# Fitting a helical minibinder to ribosomal protein bS16

This site on small ribosomal subunit protein bS16 poses a mixed chemical problem. Arginines and lysines lie beside tyrosines, prolines and a partly hydrophobic loop, so a binder must cover nonpolar surface without stranding the charged and polar groups nearby.

Target sequence: MSVKIRLKRMGAKKKPFYRIVVADSRCPRDGKFIEEIGYYNPLVEEKTVKVDSEKVQQWIKNGAKPTDTVDRLFKNNGVYEAK

Starting minibinder, 94 residues: SKERARIERKVAENMAKLAEAKQFLEDYLANQPDSPKGKLVTNLIVAAEALQNDFDELDPDDVEKAESLFASFDVIMARIQRNIAELKEELANQ

Modelled complex:
Amino acid sequence: MSVKIRLKRMGAKKKPFYRIVVADSRCPRDGKFIEEIGYYNPLVEEKTVKVDSEKVQQWIKNGAKPTDTVDRLFKNNGVYEAK
Amino acid sequence: SKERARIERKVAENMAKLAEAKQFLEDYLANQPDSPKGKLVTNLIVAAEALQNDFDELDPDDVEKAESLFASFDVIMARIQRNIAELKEELANQ
């Protein structure tokens, strides 16, 4: 069993918006996740990412692995450095 | 089918555009690591990558979903290309 932190696509056709979710990697992308921990709006220039950094750290400590895309997003937005 | 071929061609074109943008940004940030515009483009590239991952999982017969993903990608890529053009202008003026 592999637990991932991944993006779940939402929003309208020309207005992409993402939820940041913790999910079992074997679960279908269209429904089941364990917990929603934040969001990512690529169409704004400020506060693009909002995430509970403490939950991120706890899930990673418990073995969850961010996808490469989420890892880059978190690094670029200082998520790993927040309290 | 002709729709599958068209979709595959569009995906390949989008992959090429994104790869080119990622390469430029990587080179740019190596020399300008604190650039706020560079960080903004990085976030846009993450969105484009997320859309490509959705393409990879797409049912090949779901043309309607493919077109929706293309529309989202086109919006994001247009912003990427505009910001990269601005970064190139800044470099040319240094």
């Amino acid at each position: 069993m592999s637990v991932k932190i991944r993006l779940k696509r939402m929003g309208a056709k020309k207005k992409p918006f993402y939820r940041i979710v913790v999910a079992d990697s074997r679960c279908p992308r269209d429904g089941k996740f364990i917990e929603e921990i934040g969001y990512y709006n690529p169409l704004v220039e400020e506060k693009t990412v909002k995430v509970d950094s403490e939950k991120v750290q706890q899930w990673i400590k418990n073995g969850a692995k961010p996808t490469d895309t989420v890892d880059r997003l978190f690094k670029n937005n200082g998520v790993y450095e927040a309290k | 089918s002709k729709e599958r071929a068209r979709i595959e061609r569009k995906v390949a074109e989008n992959m090429a555009k994104l790869a080119e943008a990622k390469q430029f940004l990587e080179d740019y940030l190596a020399n300008q690591p604190d650039s706020p515009k560079g960080k903004l483009v990085t976030n846009l590239i993450v969105a484009a990558e997320a859309l490509q991952n959705d393409f990879d999982e797409l049912d090949p017969d779901d043309v309607e979903k493919a077109e929706s993903l293309f529309a989202s990608f086109d919006v994001i890529m247009a912003r990427i290309q505009r910001n990269i053009a601005e970064l190139k202008e800044e470099l040319a003026n240094q």

All structures here are predicted, and every outcome is computed from their interfaces rather than measured. Mutations are always in the binder, which meets the target mainly through its second and third helices. Each variant is compared with its parent, the best design so far.

## The helix 2 face and its helix 3 neighbours

T42V+N83H scores above the starting design and becomes the parent. On binder helix 2, Thr42 rests against target Arg72 and Asn76; valine swaps its hydroxyl for a methyl and keeps the Asn76 contact. On helix 3, His83 just reaches target Glu45, where asparagine had no steady partner. This pair alone cannot show which mutation matters.

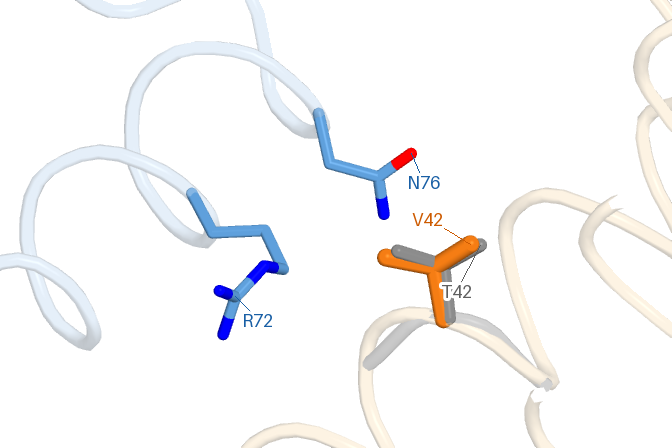
T42V beside target Arg72 and Asn76, with the old side chain gray, the new one orange and target residues blue. Throughout, dashed lines are the polar contacts of just the one model drawn; only those that persist from model to model count as bonds in the text.

S72E leaves predicted affinity about the same and is not kept. Binder Ser72, on helix 3, hydrogen-bonds to the backbone of target Lys13 and touches Pro16. Glutamate gives these up for a salt bridge to target Arg9, apparently an even trade.

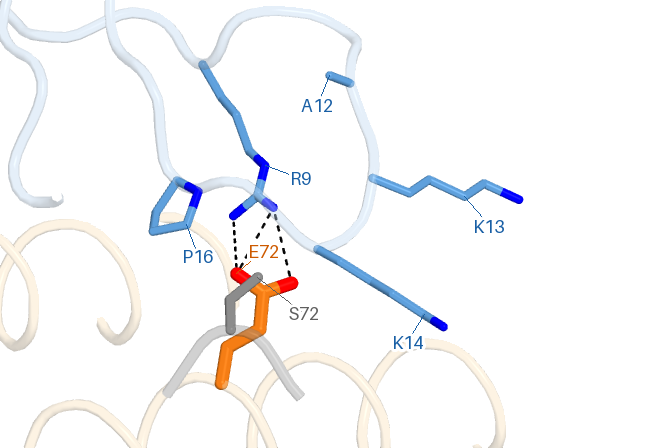
S72E with target Arg9, Lys13 and Pro16.

With K10T+N43D, predicted affinity falls sharply. Binder position 10 has no steady target contact in either form, while Asp43 retains asparagine's hydrogen bonds to target Tyr40, Asn76 and Asn77. Placing a charge against target Tyr40 and Leu73 may carry a desolvation cost, though an effect of K10T cannot be excluded.

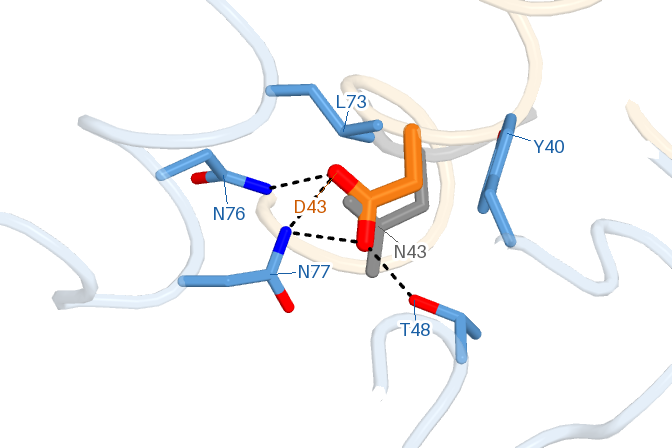
N43D among target Tyr40, Thr48, Leu73, Asn76 and Asn77.

D54A+S68E scores far below the parent. Alanine removes the salt bridges from binder Asp54 to target Arg9 and Arg29. Binder Ser68 only grazes target Lys13, and Glu68 adds just a faint contact with Arg9. The lost charge pairing is a plausible cause, although neither mutation is tested alone.

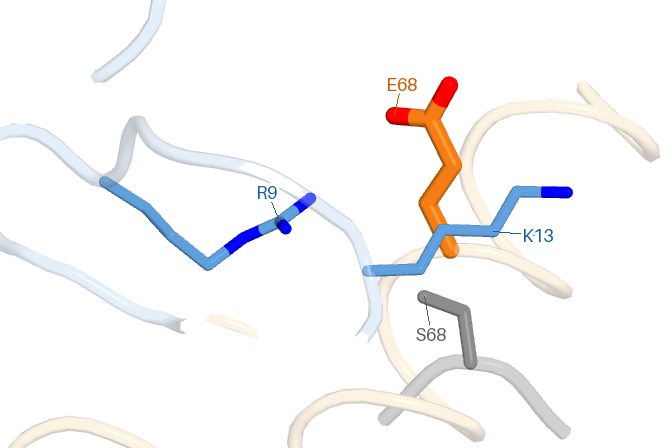
S68E near target Arg9 and Lys13.

A47V is predicted to be very harmful. Binder Ala47 lies against target Tyr40 and Pro42, with a backbone hydrogen bond to Tyr40. Valine also reaches target Tyr18, but that bond disappears, and binder Val46 loses contact with target Tyr40 and Arg72. The branched side chain probably keeps the helix from sitting close.

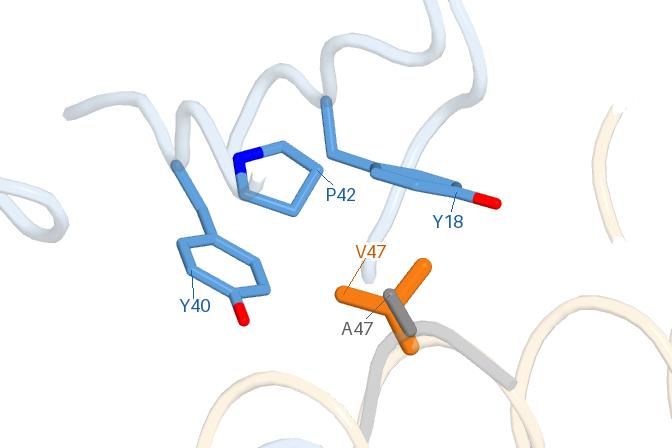
A47V against target Tyr18, Tyr40 and Pro42.

E49R+S72T scores level with the parent, which stays. Binder position 49 loses its salt bridge to target Arg72 and puts a like charge there, but hydrogen-bonds to Thr69. Binder Thr72 trades the backbone of target Lys13 for a bond to Arg9. A new salt bridge from binder Glu26 to target Arg72 may cushion the charge reversal.

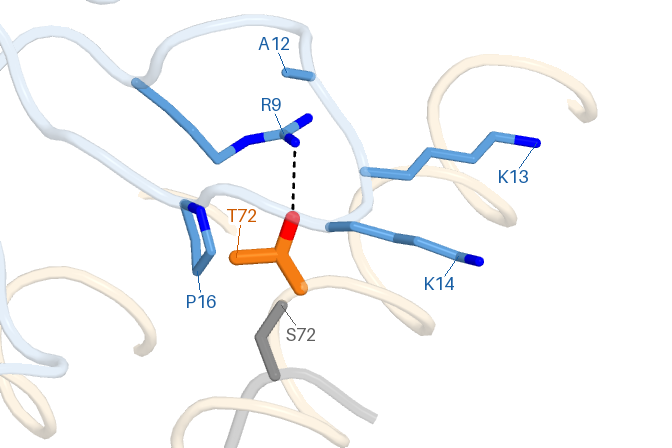
S72T with target Arg9, Lys13 and Pro16.

R79W underperforms in silico. Binder Arg79, on helix 3, hydrogen-bonds to the backbone of target Leu43. Tryptophan covers Leu43 and Val44 but forms no such bond, suggesting that this target loop needs more than hydrophobic bulk. The salt bridge from binder Asp54 to target Arg9 also disappears.

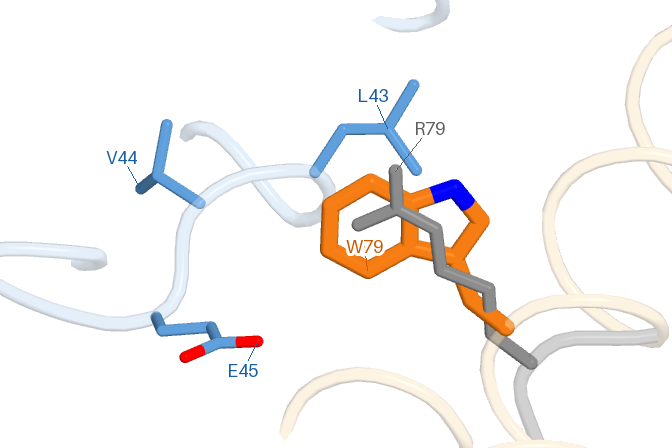
R79W beside target Leu43, Val44 and Glu45.

Predicted affinity decreases steeply with N43Q. Glutamine keeps the binder's backbone bond to target Tyr40 but loses the hydrogen bonds to Asn76 and Asn77. The amide chemistry is unchanged, so the extra methylene probably carries it out of register with its partners.

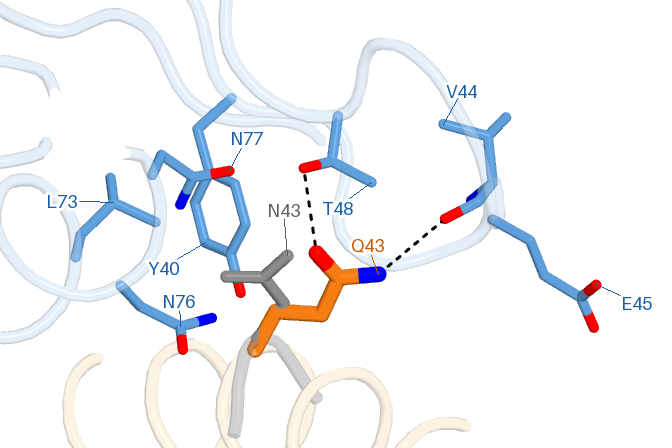
N43Q with target Tyr40, Thr48, Asn76 and Asn77.

The reversion H83N is predicted to be harmless, and the parent keeps histidine. Asparagine gives up only a glancing contact with target Glu45 at this position. Because this variant is the starting design with T42V alone, it points to binder Val42 as the main source of the earlier gain.

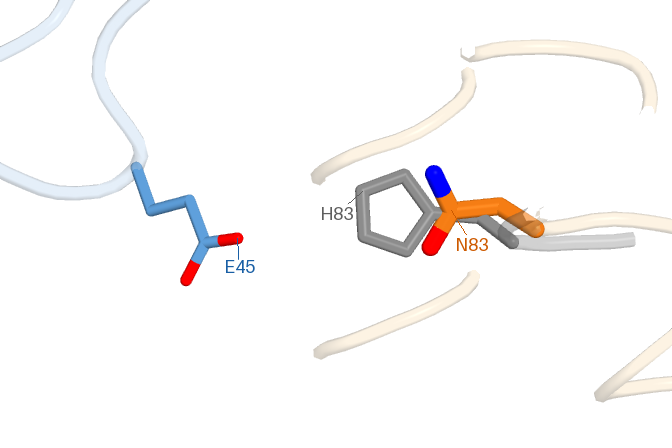
H83N near target Glu45.

A50K+S72E scores far below the parent. No reliable bound arrangement emerges, so new contacts cannot be read. S72E alone is neutral, which casts suspicion on A50K: binder Ala50 sits against target Tyr18, where a long, charged lysine may not fit.

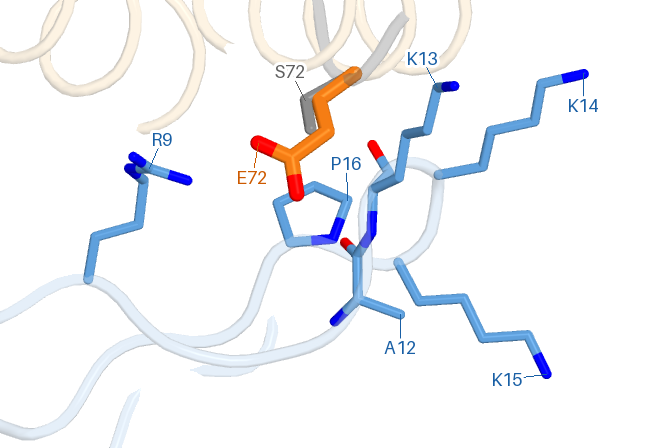
S72E near target Arg9, Lys13 and Pro16, with the variant laid onto the parent's pose.

## In and around the contact face

Predicted affinity rises with A48V, which joins the parent. Neither alanine nor valine at this helix 2 position steadily touches the target. Nearby, binder Ile45 gains contact with target Arg72 and binder Glu49 with target Thr69, while other contacts fade. The helix may settle differently, but the contacts offer no direct explanation.

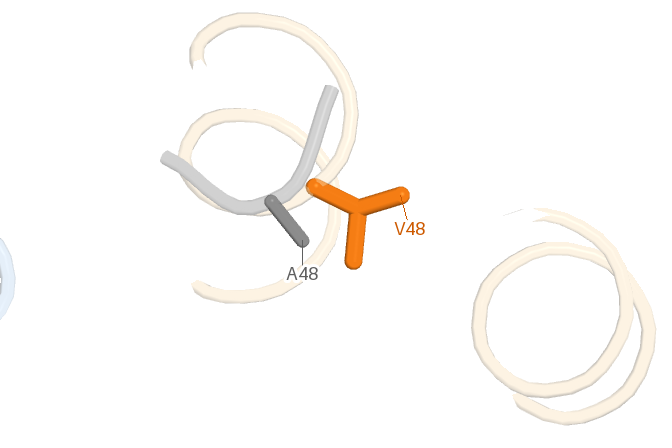
A48V, with no target residue close enough to draw.

H83Y makes little difference in silico and is set aside. In this parent, binder His83 hydrogen-bonds to target Glu45. Tyrosine does the same and adds some packing, so either polar ring seems adequate.

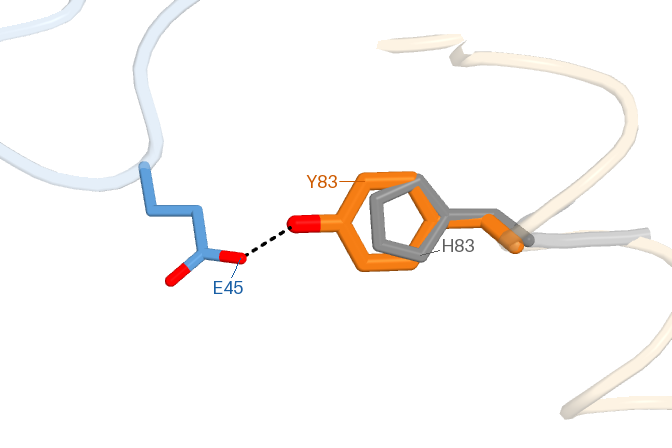
H83Y beside target Glu45.

V46A+S68V greatly underperforms in silico. Binder Val46 nestles among target Tyr40, Arg72 and Leu73, whereas alanine reaches only Leu73. Binder Val68 touches target Gly11 and Lys13 but cannot make serine's hydrogen bond to Arg9, and binder Ser72 loses its bonds to target Lys13. Lost packing, lost hydrogen bonds or both could be responsible.

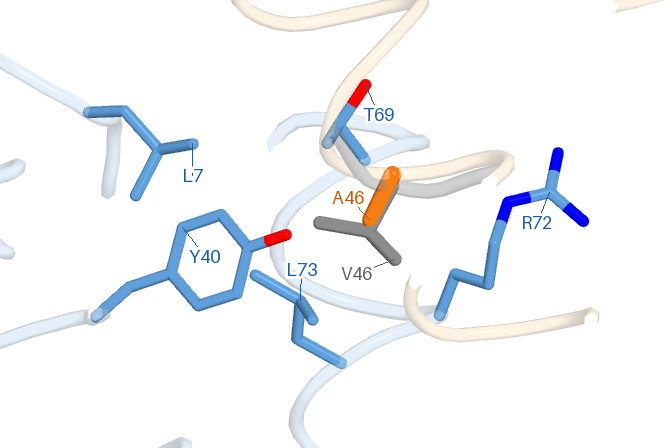
V46A among target Leu7, Tyr40, Thr69, Arg72 and Leu73.

With I45G+E57I, predicted affinity holds steady and the parent is unchanged. Glycine removes the contact between binder position 45 and target Arg72. Binder Ile57 loses glutamate's salt bridge to target Arg29 but leans against Arg29 and Asp30. Both positions appear tolerant, unless opposing effects cancel.

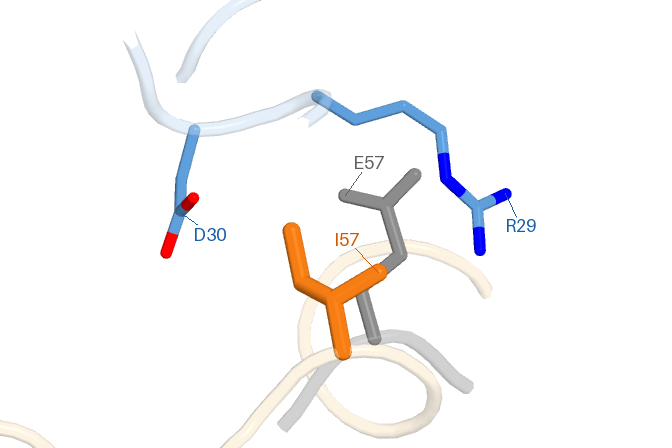
E57I beside target Arg29 and Asp30.

## The target's loops and strands

L25F+R79Y outperforms the parent in silico, and both mutations carry forward. Binder position 25, on helix 1, has no steady target contact before or after. In the parent, binder Arg79 hydrogen-bonds to the backbone of target Pro42 and Val44. Tyrosine lies across Pro42, Leu43 and Val44 and bonds to the backbone of Val44 and Glu45. A ring with a hydroxyl plausibly suits this loop, though Phe25 may contribute within the binder.

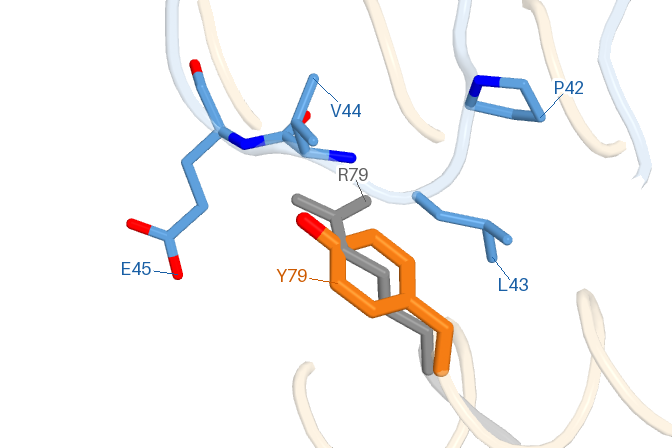
R79Y along target Pro42, Leu43, Val44 and Glu45.

For A50Y+A71W, predicted affinity falls a long way. Binder Tyr50 extends beyond target Tyr18 to Leu7 and Thr69, while binder Glu49 loses its hold on Thr69. Binder Trp71 meets target Lys14 and Lys15, where alanine only brushed Lys13. Crowding at position 50 would fit the lysine result too, but tryptophan may share the blame.

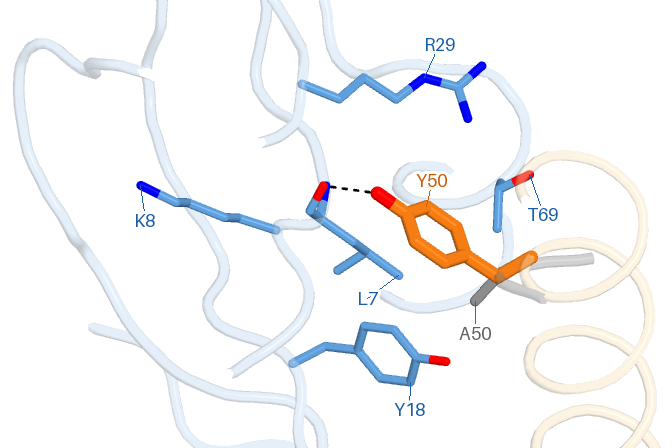
A50Y among target Leu7, Tyr18 and Thr69.

I76V+Y79R scores below the parent. Binder Val76 still touches target Pro16 and Pro42, with a smaller side chain. Binder Arg79 bonds to the target loop's backbone and forms a salt bridge with Glu45, but its packing shrinks to Leu43. Reduced nonpolar coverage at either position may outweigh the polar gains.

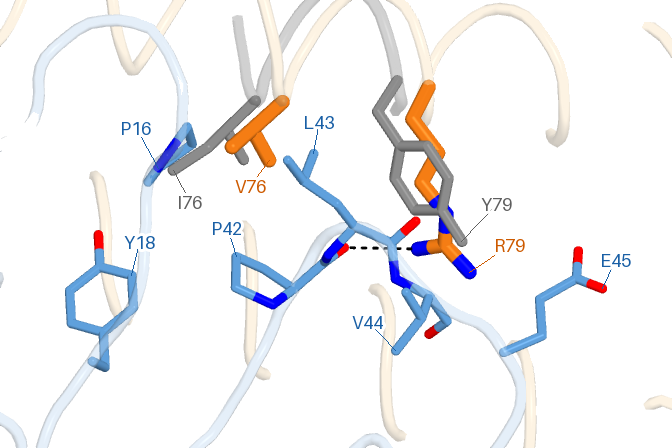
Y79R and I76V with target Pro16, Tyr18 and Pro42 through Glu45.

D54Q+I76W is predicted to be strongly harmful. Binder Gln54 holds target Arg9 by a hydrogen bond in place of a salt bridge, and loses the bond to Tyr18. Binder Trp76 adds target Tyr18 and Leu43 to its proline contacts. The missing charge or the added bulk could explain the drop; touching more residues need not mean fitting better.

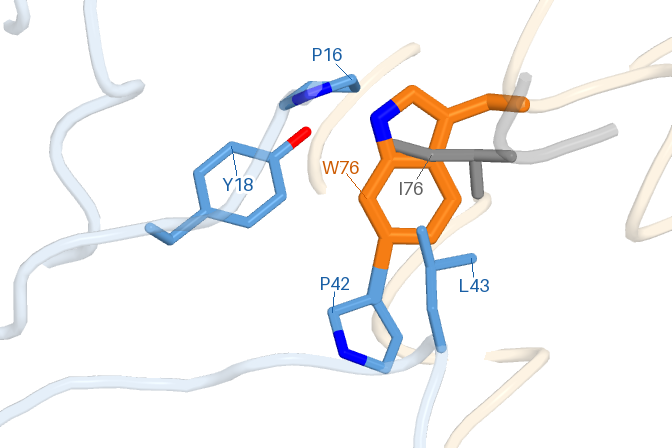
I76W among target Pro16, Tyr18, Pro42 and Leu43.

V48A+K65D scores about even with the parent and is not adopted. Binder position 48 still has no steady target contact, while position 65 switches its salt bridge from target Asp30 to Arg9. Since A48V helps on an earlier parent, the new pairing may offset its removal, but the two effects are not separated.

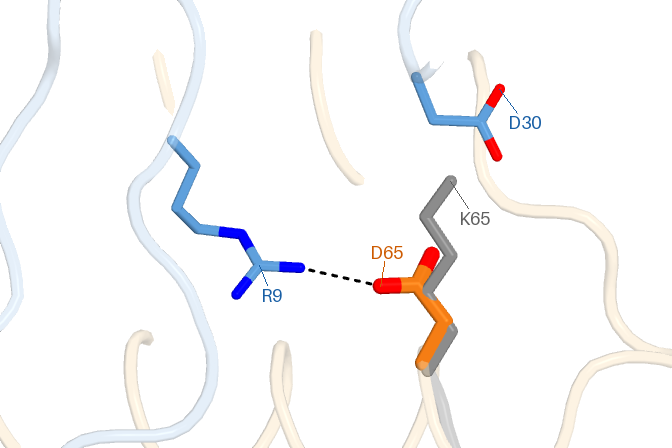
K65D with target Arg9 and Asp30.

## The whole interface

The best design carries L25F+T42V+A48V+R79Y+N83H. It scores far above the starting design, and its interface is predicted with confidence.

Final sequence: SKERARIERKVAENMAKLAEAKQFFEDYLANQPDSPKGKLVVNLIVAVEALQNDFDELDPDDVEKAESLFASFDVIMAYIQRHIAELKEELANQ

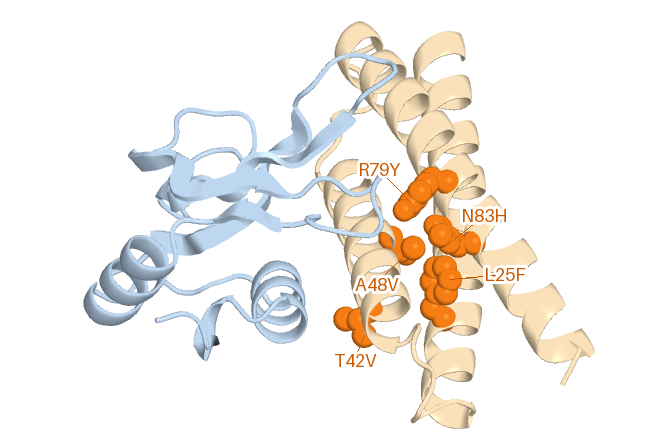
The final complex, with the target pale blue, the binder pale orange and side chains that differ from the start as orange spheres.

The predictions favor a closely seated helix 2 on the binder. Asn43 supplies a short, neutral amide for target Asn76 and Asn77, flanked by the binder's compact, hydrophobic Val42 and Val46. Binder positions 47 and 50 do best as alanine against the target's tyrosines, and Asp54 offers an acid to target Arg9. Binder Val48 is favored without a direct contact. On helix 3, the preferred combination is a medium-sized Ile76 against the target's prolines and Tyr79, which both covers the target loop and bonds to its backbone. The evidence for positions 46, 50, 54 and 76, and for Tyr79, comes from paired mutations and is less certain.

Binder positions 72 and 83 tolerate the changes tried, as do 45, 49, 57 and 65 within pairs. The predictions argue against lengthening or charging position 43, enlarging 47 or 50, shrinking 46, neutralizing 54, and placing tryptophan at 76 or 79.